Student: How does a binder grip a helical surface where greasy leucine and valine side chains lie among charged arginine, lysine and aspartate?

Tutor: It has to cover the hydrocarbon while leaving each charge with water or a suitable partner. That is the problem our target, a plasmid stabilization protein from Alphaproteobacteria, poses for a nanobody. All structures and binding outcomes here are computed predictions, not measurements.

Student: The target sequence is: MNRIVRSALFKRQLLDITASYRERAGTAIALKFVDQIESSIGFIAATPLACAIYTQLEGKDFRKWGLKDFPVSVFFRLDESGTIILEALYAHRMDIGQRLPKDIE

The starting nanobody is: EVKLVESGGGLVQPGGSLRLSCAASGSIDNMFFMGWYRQTPGKQRDLVADIMDSGSTKYGDSVKGRFTISRDNTKNTVYLQMNSLKPEDTAVYYCYGIDSDASLYWGQGTQVTVSS

Predicted structure:
């Protein structure tokens, strides 16, 4: 089972999106969102290579996993030690191609 | 390990008051989001109230005006003041919280019974 590390950016994005769902859709939806993030992290930890490569940045594969019931995807990489780094969390309508390289600098 | 511990539940007559407390144990410095749900057997669980670290609050329609949520950020503790209690408020009250790492925690629940 791979070790998981949550980046500062991932944590901030997760809190921000959760707060947004609380305000826009109510607390029940916000908690469902957090539960699906935890389930998605569990799947990523068990089978990281089953998640599609989204892009390569600086020679590193960045992989993507989309939530089941929310238009949000987890972006992560596997480092040389086998540790999974959860790098970012983006809504599907954002320009992820432009944002991801800049946000992880 | 972080755990949420509820206290303050009990038996009270209609029209009475109770104050629930929920404290985070462990090494967590702050909770981003804390609140209360309640569960009556055979029914969907029901939002009671929640509060963010910013102080922003939300209340369920059935408790608005009667219940007040507050928090002490220095202790990661949330309080629920329940006034004008009705038999319909009888339920198990569950505390929940989301910490600064966005992990979700639930308490074990505390029984509130409003009965004449």
């Amino acid at each position: 089972m791979n070790r998981i590390v949550r980046s500062a950016l991932f944590k901030r994005q997760l809190l921000d999106i959760t707060a947004s769902y609380r305000e826009r859709a109510g607390t029940a939806i916000a908690l469902k969102f957090v539960d699906q993030i935890e389930s998605s992290i569990g799947f990523i930890a068990a089978t990281p290579l089953a998640c599609a490569i989204y892009t390569q940045l600086e020679g590193k594969d960045f992989r993507k996993w989309g939530l089941k019931d929310f238009p949000v995807s987890v972006f992560f990489r596997l480092d040389e030690s086998g540790t999974i780094i959860l790098e970012a969390l983006y809504a599907h309508r954002m320009d992820i191609g432009q944002r991801l390289p800049k946000d992880i600098e | 390990e972080v755990k949420l511990v509820e206290s303050g539940g009990g038996l009270v007559q209609p029209g009475g008051s109770l104050r629930l407390s929920c404290a985070a144990s462990g090494s967590i410095d702050n909770m981003f989001f804390m609140g209360w749900y309640r569960q009556t057997p055979g029914k969907q669980r029901d939002l009671v109230a929640d509060i963010m670290d910013s102080g922003s609050t939300k209340y369920g329609d059935s408790v608005k005006g009667r219940f007040t949520i507050s928090r002490d950020n220095t202790k990661n503790t949330v309080y629920l003041q329940m006034n004008s209690l009705k038999p319909e408020d009888t339920a198990v009250y569950y505390c929940y919280g989301i910490d600064s790492d966005a992990s979700l925690y639930w308490g074990q629940g505390t029984q509130v019974t409003v009965s004449s």

Numbering runs sequentially along each chain, with no antibody scheme, and all mutations are in the binder. What happens with F32I in CDR1 and D50Y in CDR2?

Tutor: The mutant ranks far worse. Originally, binder Phe32 rests on target Leu15 and Ala19, while binder Asp50 forms a salt bridge with target Arg22 and a hydrogen bond to Thr27. Replacing that small acid with a bulky neutral ring is a plausible cause, but the mutant has no reliable pose to inspect. The start remains the working design.

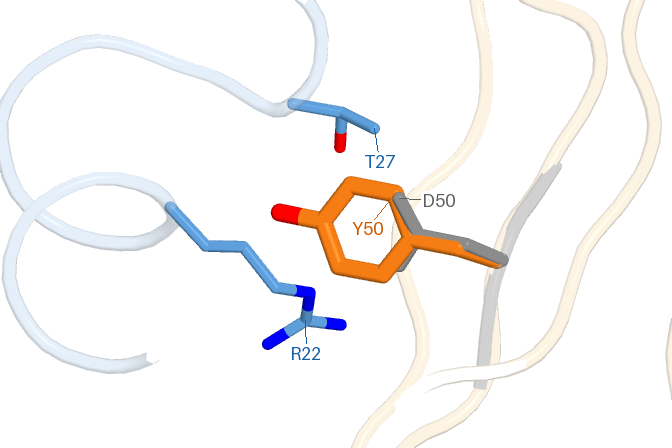
D50Y near target Arg22 and Thr27, overlaid on the earlier pose, with the old side chain gray, the new one orange and target residues blue. These views use one predicted model apiece and draw its polar contacts as dashes; the text goes by what most predictions agree on, which may be fewer bonds.

Student: What about F32L, with Y96M and D101G in CDR3?

Tutor: It ranks lower. Binder Leu32 keeps target Leu15 but loses Ala19. Where binder Tyr96 covers target Thr27 and Leu31, methionine only grazes Thr27, and glycine removes the salt bridge from binder Asp101 to target Lys11. Any of these losses could matter.

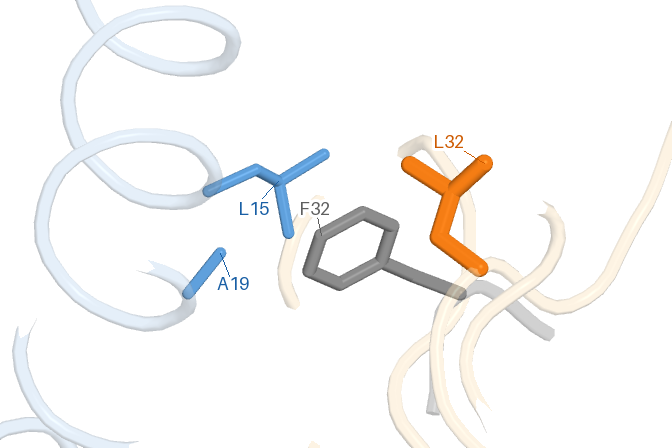
F32L beside target Leu15 and Ala19.

Student: And F32G, K58G and I98V, one in each CDR?

Tutor: The ranking hardly moves. The glycines give up packing on target Leu15, Ala19, Arg22 and Glu23, but binder Val98 settles against target Val34, and binder Asp29 and Ser100 pick up target Lys11. The gains may offset the losses. The working design stays.

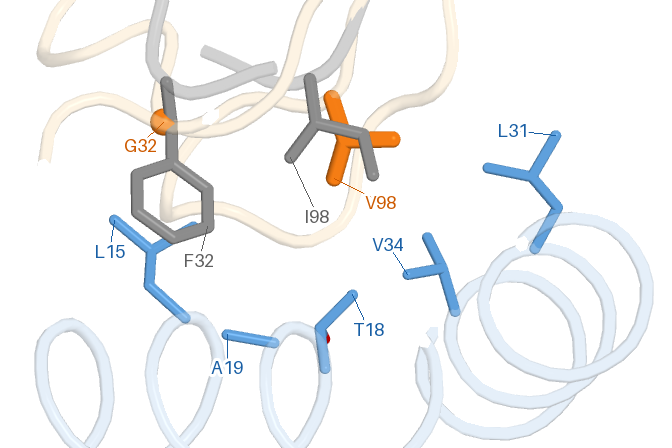
I98V and F32G with target Leu15, Thr18, Ala19, Leu31 and Val34.

Student: How do S56N and K58I in CDR2 fare with S103F in CDR3?

Tutor: This mutant ranks higher and becomes the working design. Binder Ser103 has no stable partner, whereas phenylalanine lies against target Arg6 and Glu38, whose carbon stems can support a ring. Binder Asn56 preserves the hydrogen bonding to target Arg22, and binder Ile58 packs on that arginine while letting go of target Glu23. The added ring is an attractive explanation, though its effect is not isolated.

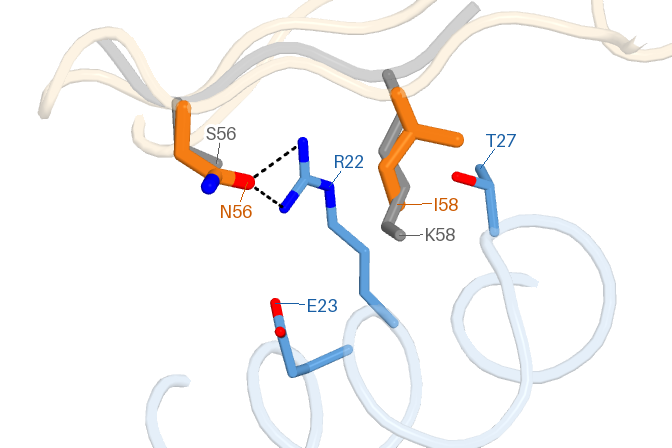
K58I and S56N near target Arg22, Glu23 and Thr27.

Student: From there, what do T57I, I58Y and D99W do?

Tutor: The modelled interaction gets weaker. Binder Tyr58 only brushes target Arg22, where isoleucine packs against it. Binder positions 57 and 99 stay at the fringe of target Arg22 and Leu15, respectively, so the extra bulk seems to find little to hold.

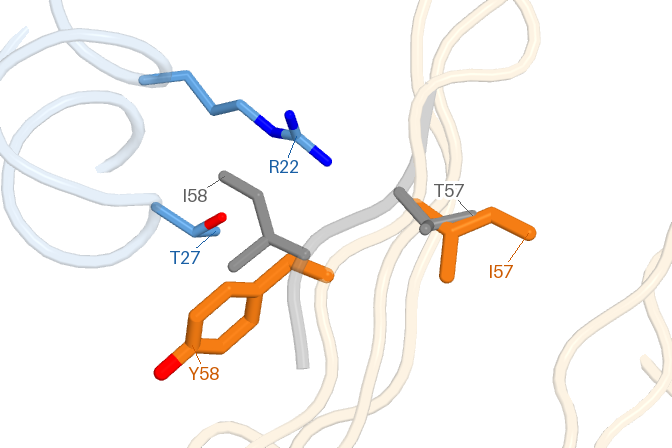
I58Y and T57I near target Arg22 and Thr27.

Student: Suppose I58Y comes with I51T and D101Y instead?

Tutor: That also ranks worse. Binder Tyr58 again loosens the contact with target Arg22, which binder position 51 scarcely reaches either way. Binder Tyr101 still packs on target Lys11 and gains a backbone hydrogen bond with Arg6, but a neutral ring cannot keep the salt bridge.

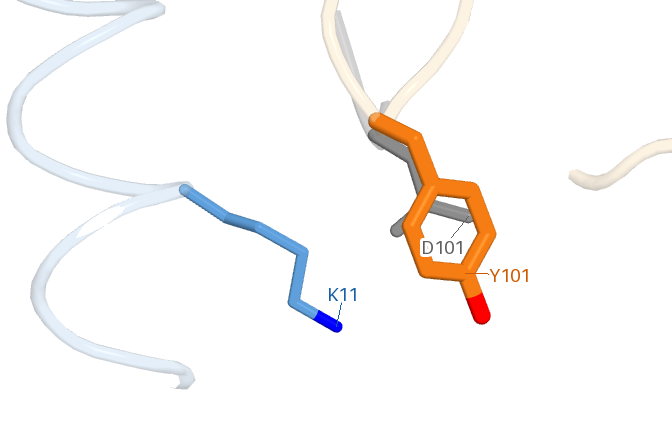
D101Y beside target Lys11.

Student: What of N56W and T57Y, plus L104K in CDR3?

Tutor: The ranking falls sharply. Binder Trp56 keeps only the backbone hydrogen bond with target Arg22, and binder Tyr57 stays peripheral. Binder Lys104 touches target Leu31, as leucine does, and adds a salt bridge to Asp35. That bridge may not repay the cost of bringing a charge beside a greasy patch.

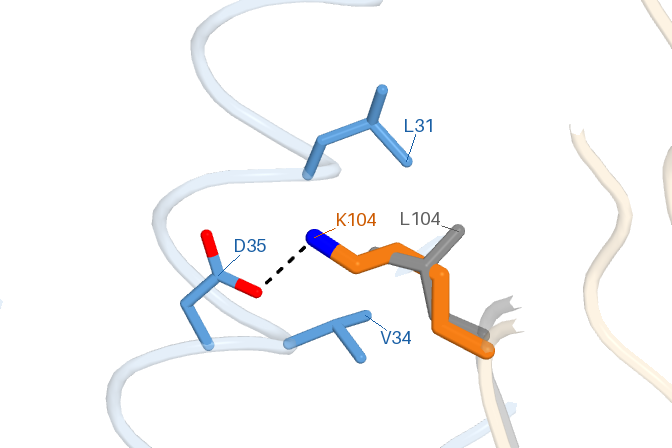
L104K with target Leu31, Val34 and Asp35.

Student: And I58L, D101K and L104M?

Tutor: This one ranks far lower too. Binder Leu58 still meets target Arg22, while binder position 104 shifts from target Leu31 to Val34. Reversing the charge at binder position 101 removes the salt bridge and puts lysine near target Arg6 and Lys11, where repulsion probably contributes.

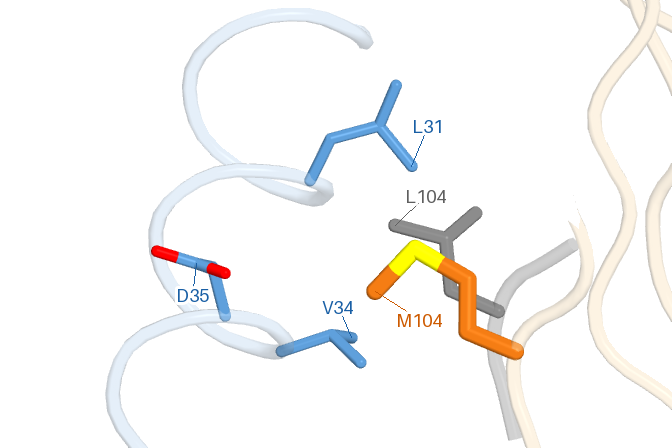
L104M with target Leu31, Val34 and Asp35.

Student: What comes of I98V and A102V, both in CDR3?

Tutor: The modelled interaction gets stronger, and both mutations join the working design. Binder Ala102 reaches target Leu14 and Leu15; valine also reaches Thr18 and Val34, suggesting that its branched side chain fills this hydrophobic patch better. Binder Val98 eases away from target Leu31. Binder Asp101 also loses its salt bridge to target Lys11, so that pairing appears dispensable here.

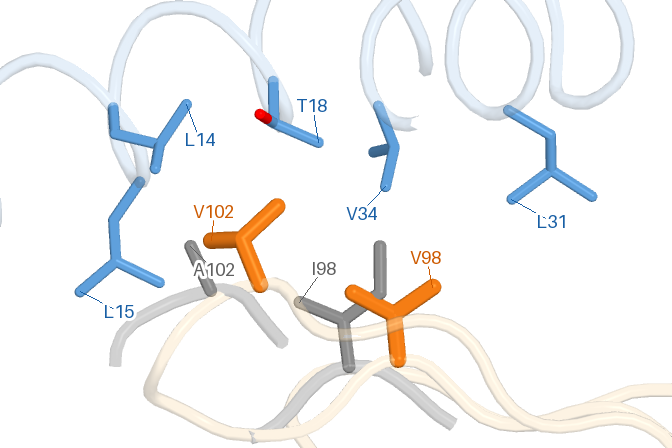
A102V and I98V among target Leu14, Leu15, Thr18, Leu31 and Val34.

Student: How about V98L, D101Y and L104Y in the same loop?

Tutor: The mutant ranks much worse. Binder Leu98 remains marginal, and binder Tyr101 keeps a backbone hydrogen bond with target Arg6. Binder Tyr104 turns light contacts with target Leu31, Val34 and Asp35 into packing, and hydrogen bonds to Asp35. However, binder Phe33 and Trp106 lose target Leu31, so a local gain may disturb the wider fit.

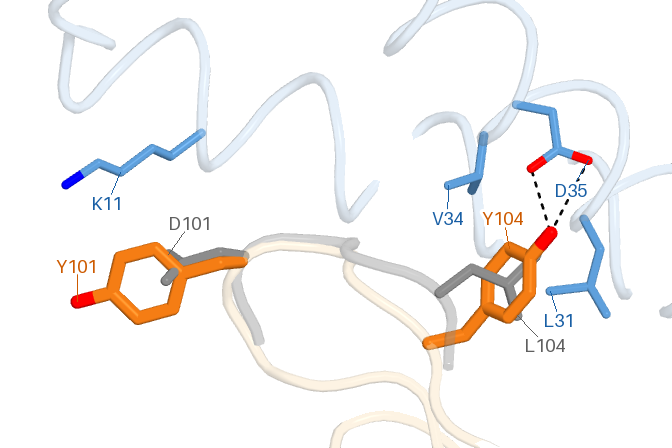
L104Y and D101Y with target Lys11, Leu31, Val34 and Asp35.

Student: What happens with I28D in CDR1, I58K and S100T?

Tutor: It ranks about the same and is not carried forward. Binder Lys58 keeps target Arg22 and adds a salt bridge to Glu23, perhaps worth little because water competes for both charges. Binder position 28 stays off the target, and binder position 100 still just grazes target Leu15.

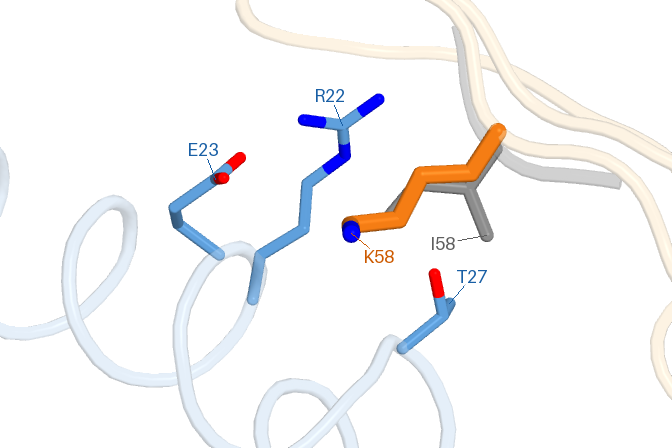
I58K near target Arg22, Glu23 and Thr27.

Student: And D50E, N56S and Y96W?

Tutor: These rank lower, conservative as they look. Binder Glu50 retains the bonds to target Arg22 and Thr27, and binder Trp96 still covers target Thr27 and Leu31. But binder Ser56 loses the arginine, and binder Phe32 and Phe33 lose target Thr18. The larger side chains may nudge the surfaces apart.

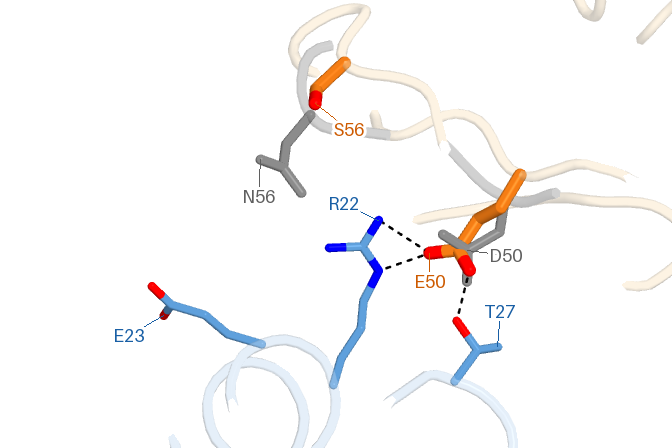
D50E and N56S near target Arg22, Glu23 and Thr27.

Student: What does F32L do alongside S54T in CDR2?

Tutor: The ranking is essentially unchanged, so the working design stands. Binder Leu32 holds target Leu15 but gives up Thr18 and Ala19, while binder position 54 has no lasting contact in either form. The aromatic ring seems optional.

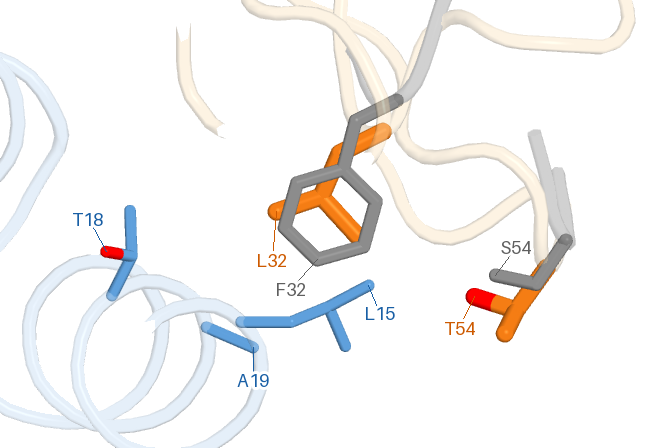
F32L and S54T with target Leu15, Thr18 and Ala19.

Student: How does D50N fare with N56S?

Tutor: The modelled interaction gets much weaker. This time binder Ser56 keeps the hydrogen bonding to target Arg22. Binder Asn50 is about the size of aspartate but neutral: its salt bridge to that arginine becomes a hydrogen bond, and the hydrogen bond to target Thr27 disappears. That points toward the charge, although the mutations are not separated.

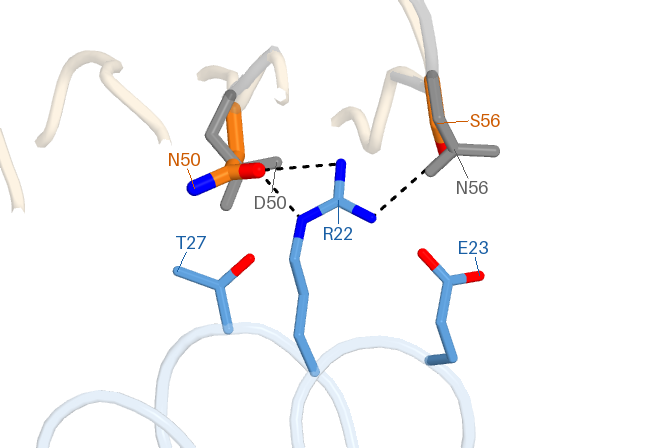
D50N and N56S near target Arg22, Glu23 and Thr27.

Student: What about Y96R, S100P and F103G?

Tutor: The mutant ranks worse, and its pose shifts. Binder Arg96 trades packing on target Thr27 and Leu31 for a salt bridge to Asp35, and binder Gly103 largely releases target Arg6 and Glu38. Binder Pro100 gains packing on target Leu15 and a backbone hydrogen bond with Arg6, apparently too little to replace the rings.

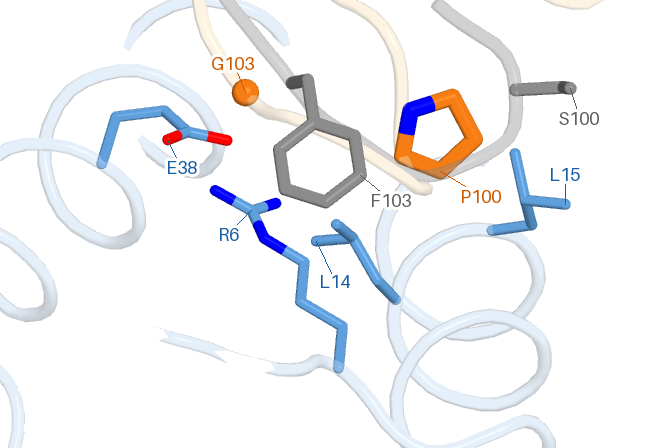
S100P and F103G with target Arg6, Leu14, Leu15 and Glu38, the old binder overlaid on the new pose.

Student: And N56R, I58L and S100T?

Tutor: That ranks lower. Binder Arg56 reaches target Glu23 for a salt bridge, but keeps only the backbone hydrogen bond with target Arg22 and brings a like charge close to it. Binder Leu58 and Thr100 leave their contacts unchanged, making repulsion a reasonable suspect.

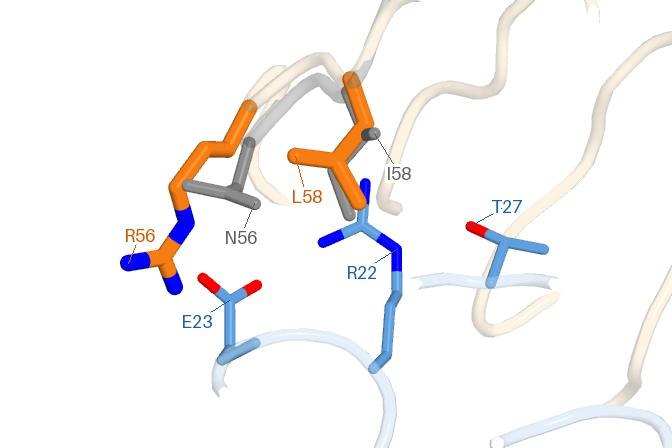
N56R and I58L near target Arg22, Glu23 and Thr27.

Student: What follows from D50Q, M52Y and F103N?

Tutor: It ranks far worse, with no dependable pose. In the working design, binder Asp50 and Met52 engage target Arg22, and binder Phe103 rests on target Arg6 and Glu38. These mutations may undermine both ends of the interface at once.

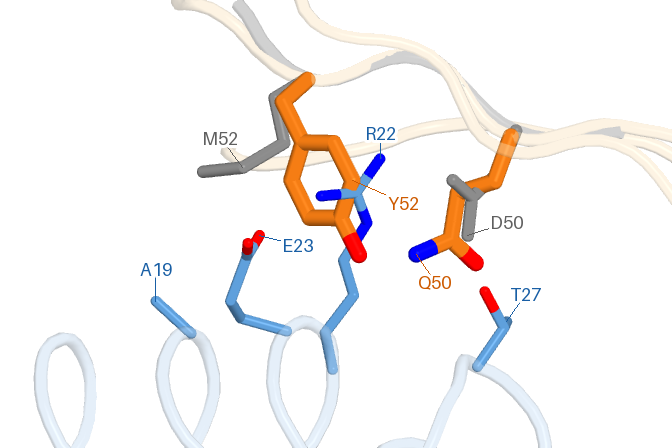
D50Q and M52Y overlaid on the earlier pose, with target Ala19, Arg22, Glu23 and Thr27.

Student: How about D29N in CDR1, with F32L and S100T?

Tutor: This ranks better and becomes the working design. Binder position 29 has no steady contact before or after, binder Leu32 keeps target Leu15 and Ala19 but loses Thr18, and binder Thr100 still only skims target Leu15. The contacts do not explain the gain.

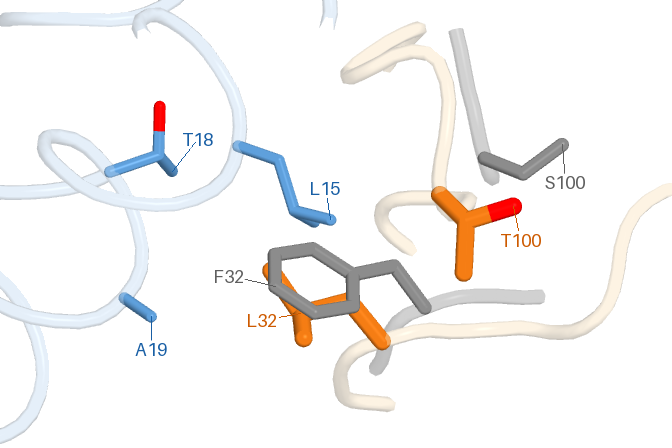
F32L and S100T with target Leu15, Thr18 and Ala19.

Student: And F33L in CDR1, with D50S and T57S?

Tutor: The mutant ranks far lower and cannot be placed with confidence. Binder Phe33 normally spans target Arg22 and Leu31, binder Asp50 pairs with that arginine, and binder Thr57 is peripheral. Removing both ring and acid plausibly leaves the arginine poorly held.

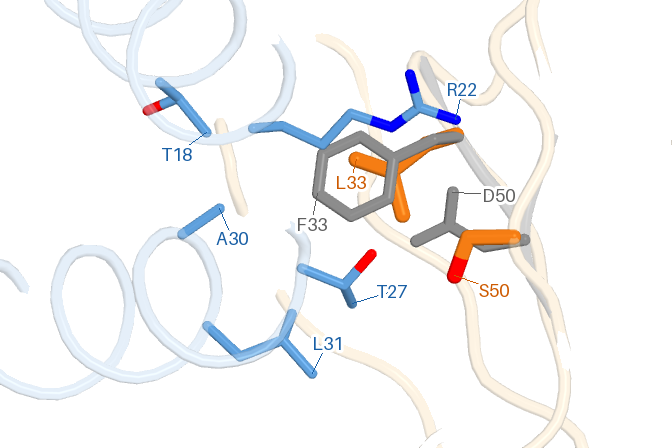
F33L and D50S overlaid on the earlier pose, with target Thr18, Arg22, Thr27, Ala30 and Leu31.

Student: Which design comes out best overall?

Tutor: The working design carrying D29N, F32L, S56N, K58I, I98V, S100T, A102V and S103F. It ranks far better than the start, with a confidently predicted interface.

Its sequence is: EVKLVESGGGLVQPGGSLRLSCAASGSINNMLFMGWYRQTPGKQRDLVADIMDSGNTIYGDSVKGRFTISRDNTKNTVYLQMNSLKPEDTAVYYCYGVDTDVFLYWGQGTQVTVSS

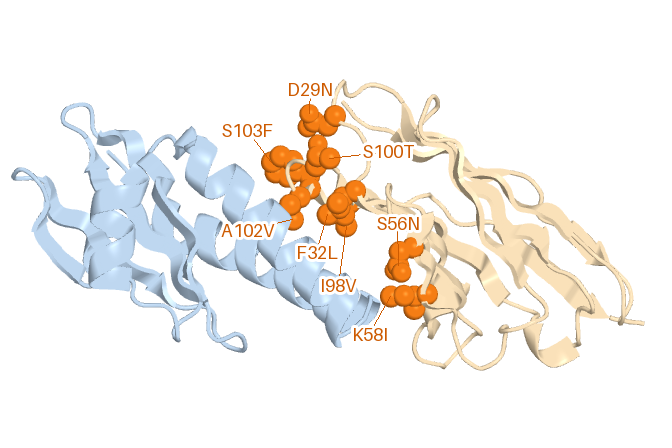
The final complex, with the target pale blue, the binder pale orange and side chains that differ from the start as orange spheres.

Student: So what does this target want from a binder?

Tutor: The predictions favor surrounding target Arg22 with a short acid at binder position 50, a small hydrogen-bonding side chain at 56, and packing from binder Phe33, Met52 and Ile58. Every mutant that replaces binder Asp50 ranks worse, and far worse when the charge goes.

On the hydrophobic face, they favor binder Val102 against target Leu14, Leu15, Thr18 and Val34, and binder Tyr96, Leu104 and Trp106 around target Leu31. Near target Arg6, they favor a ring at binder position 103 and aspartate at 101. Binder position 32 is more forgiving, and leucine serves there.

They argue against positive charges facing target Arg22 or Lys11, extra bulk at binder positions 56 to 58, and trading hydrophobic packing for a new salt bridge. Because the mutations come in groups, each preference for a single position remains an inference.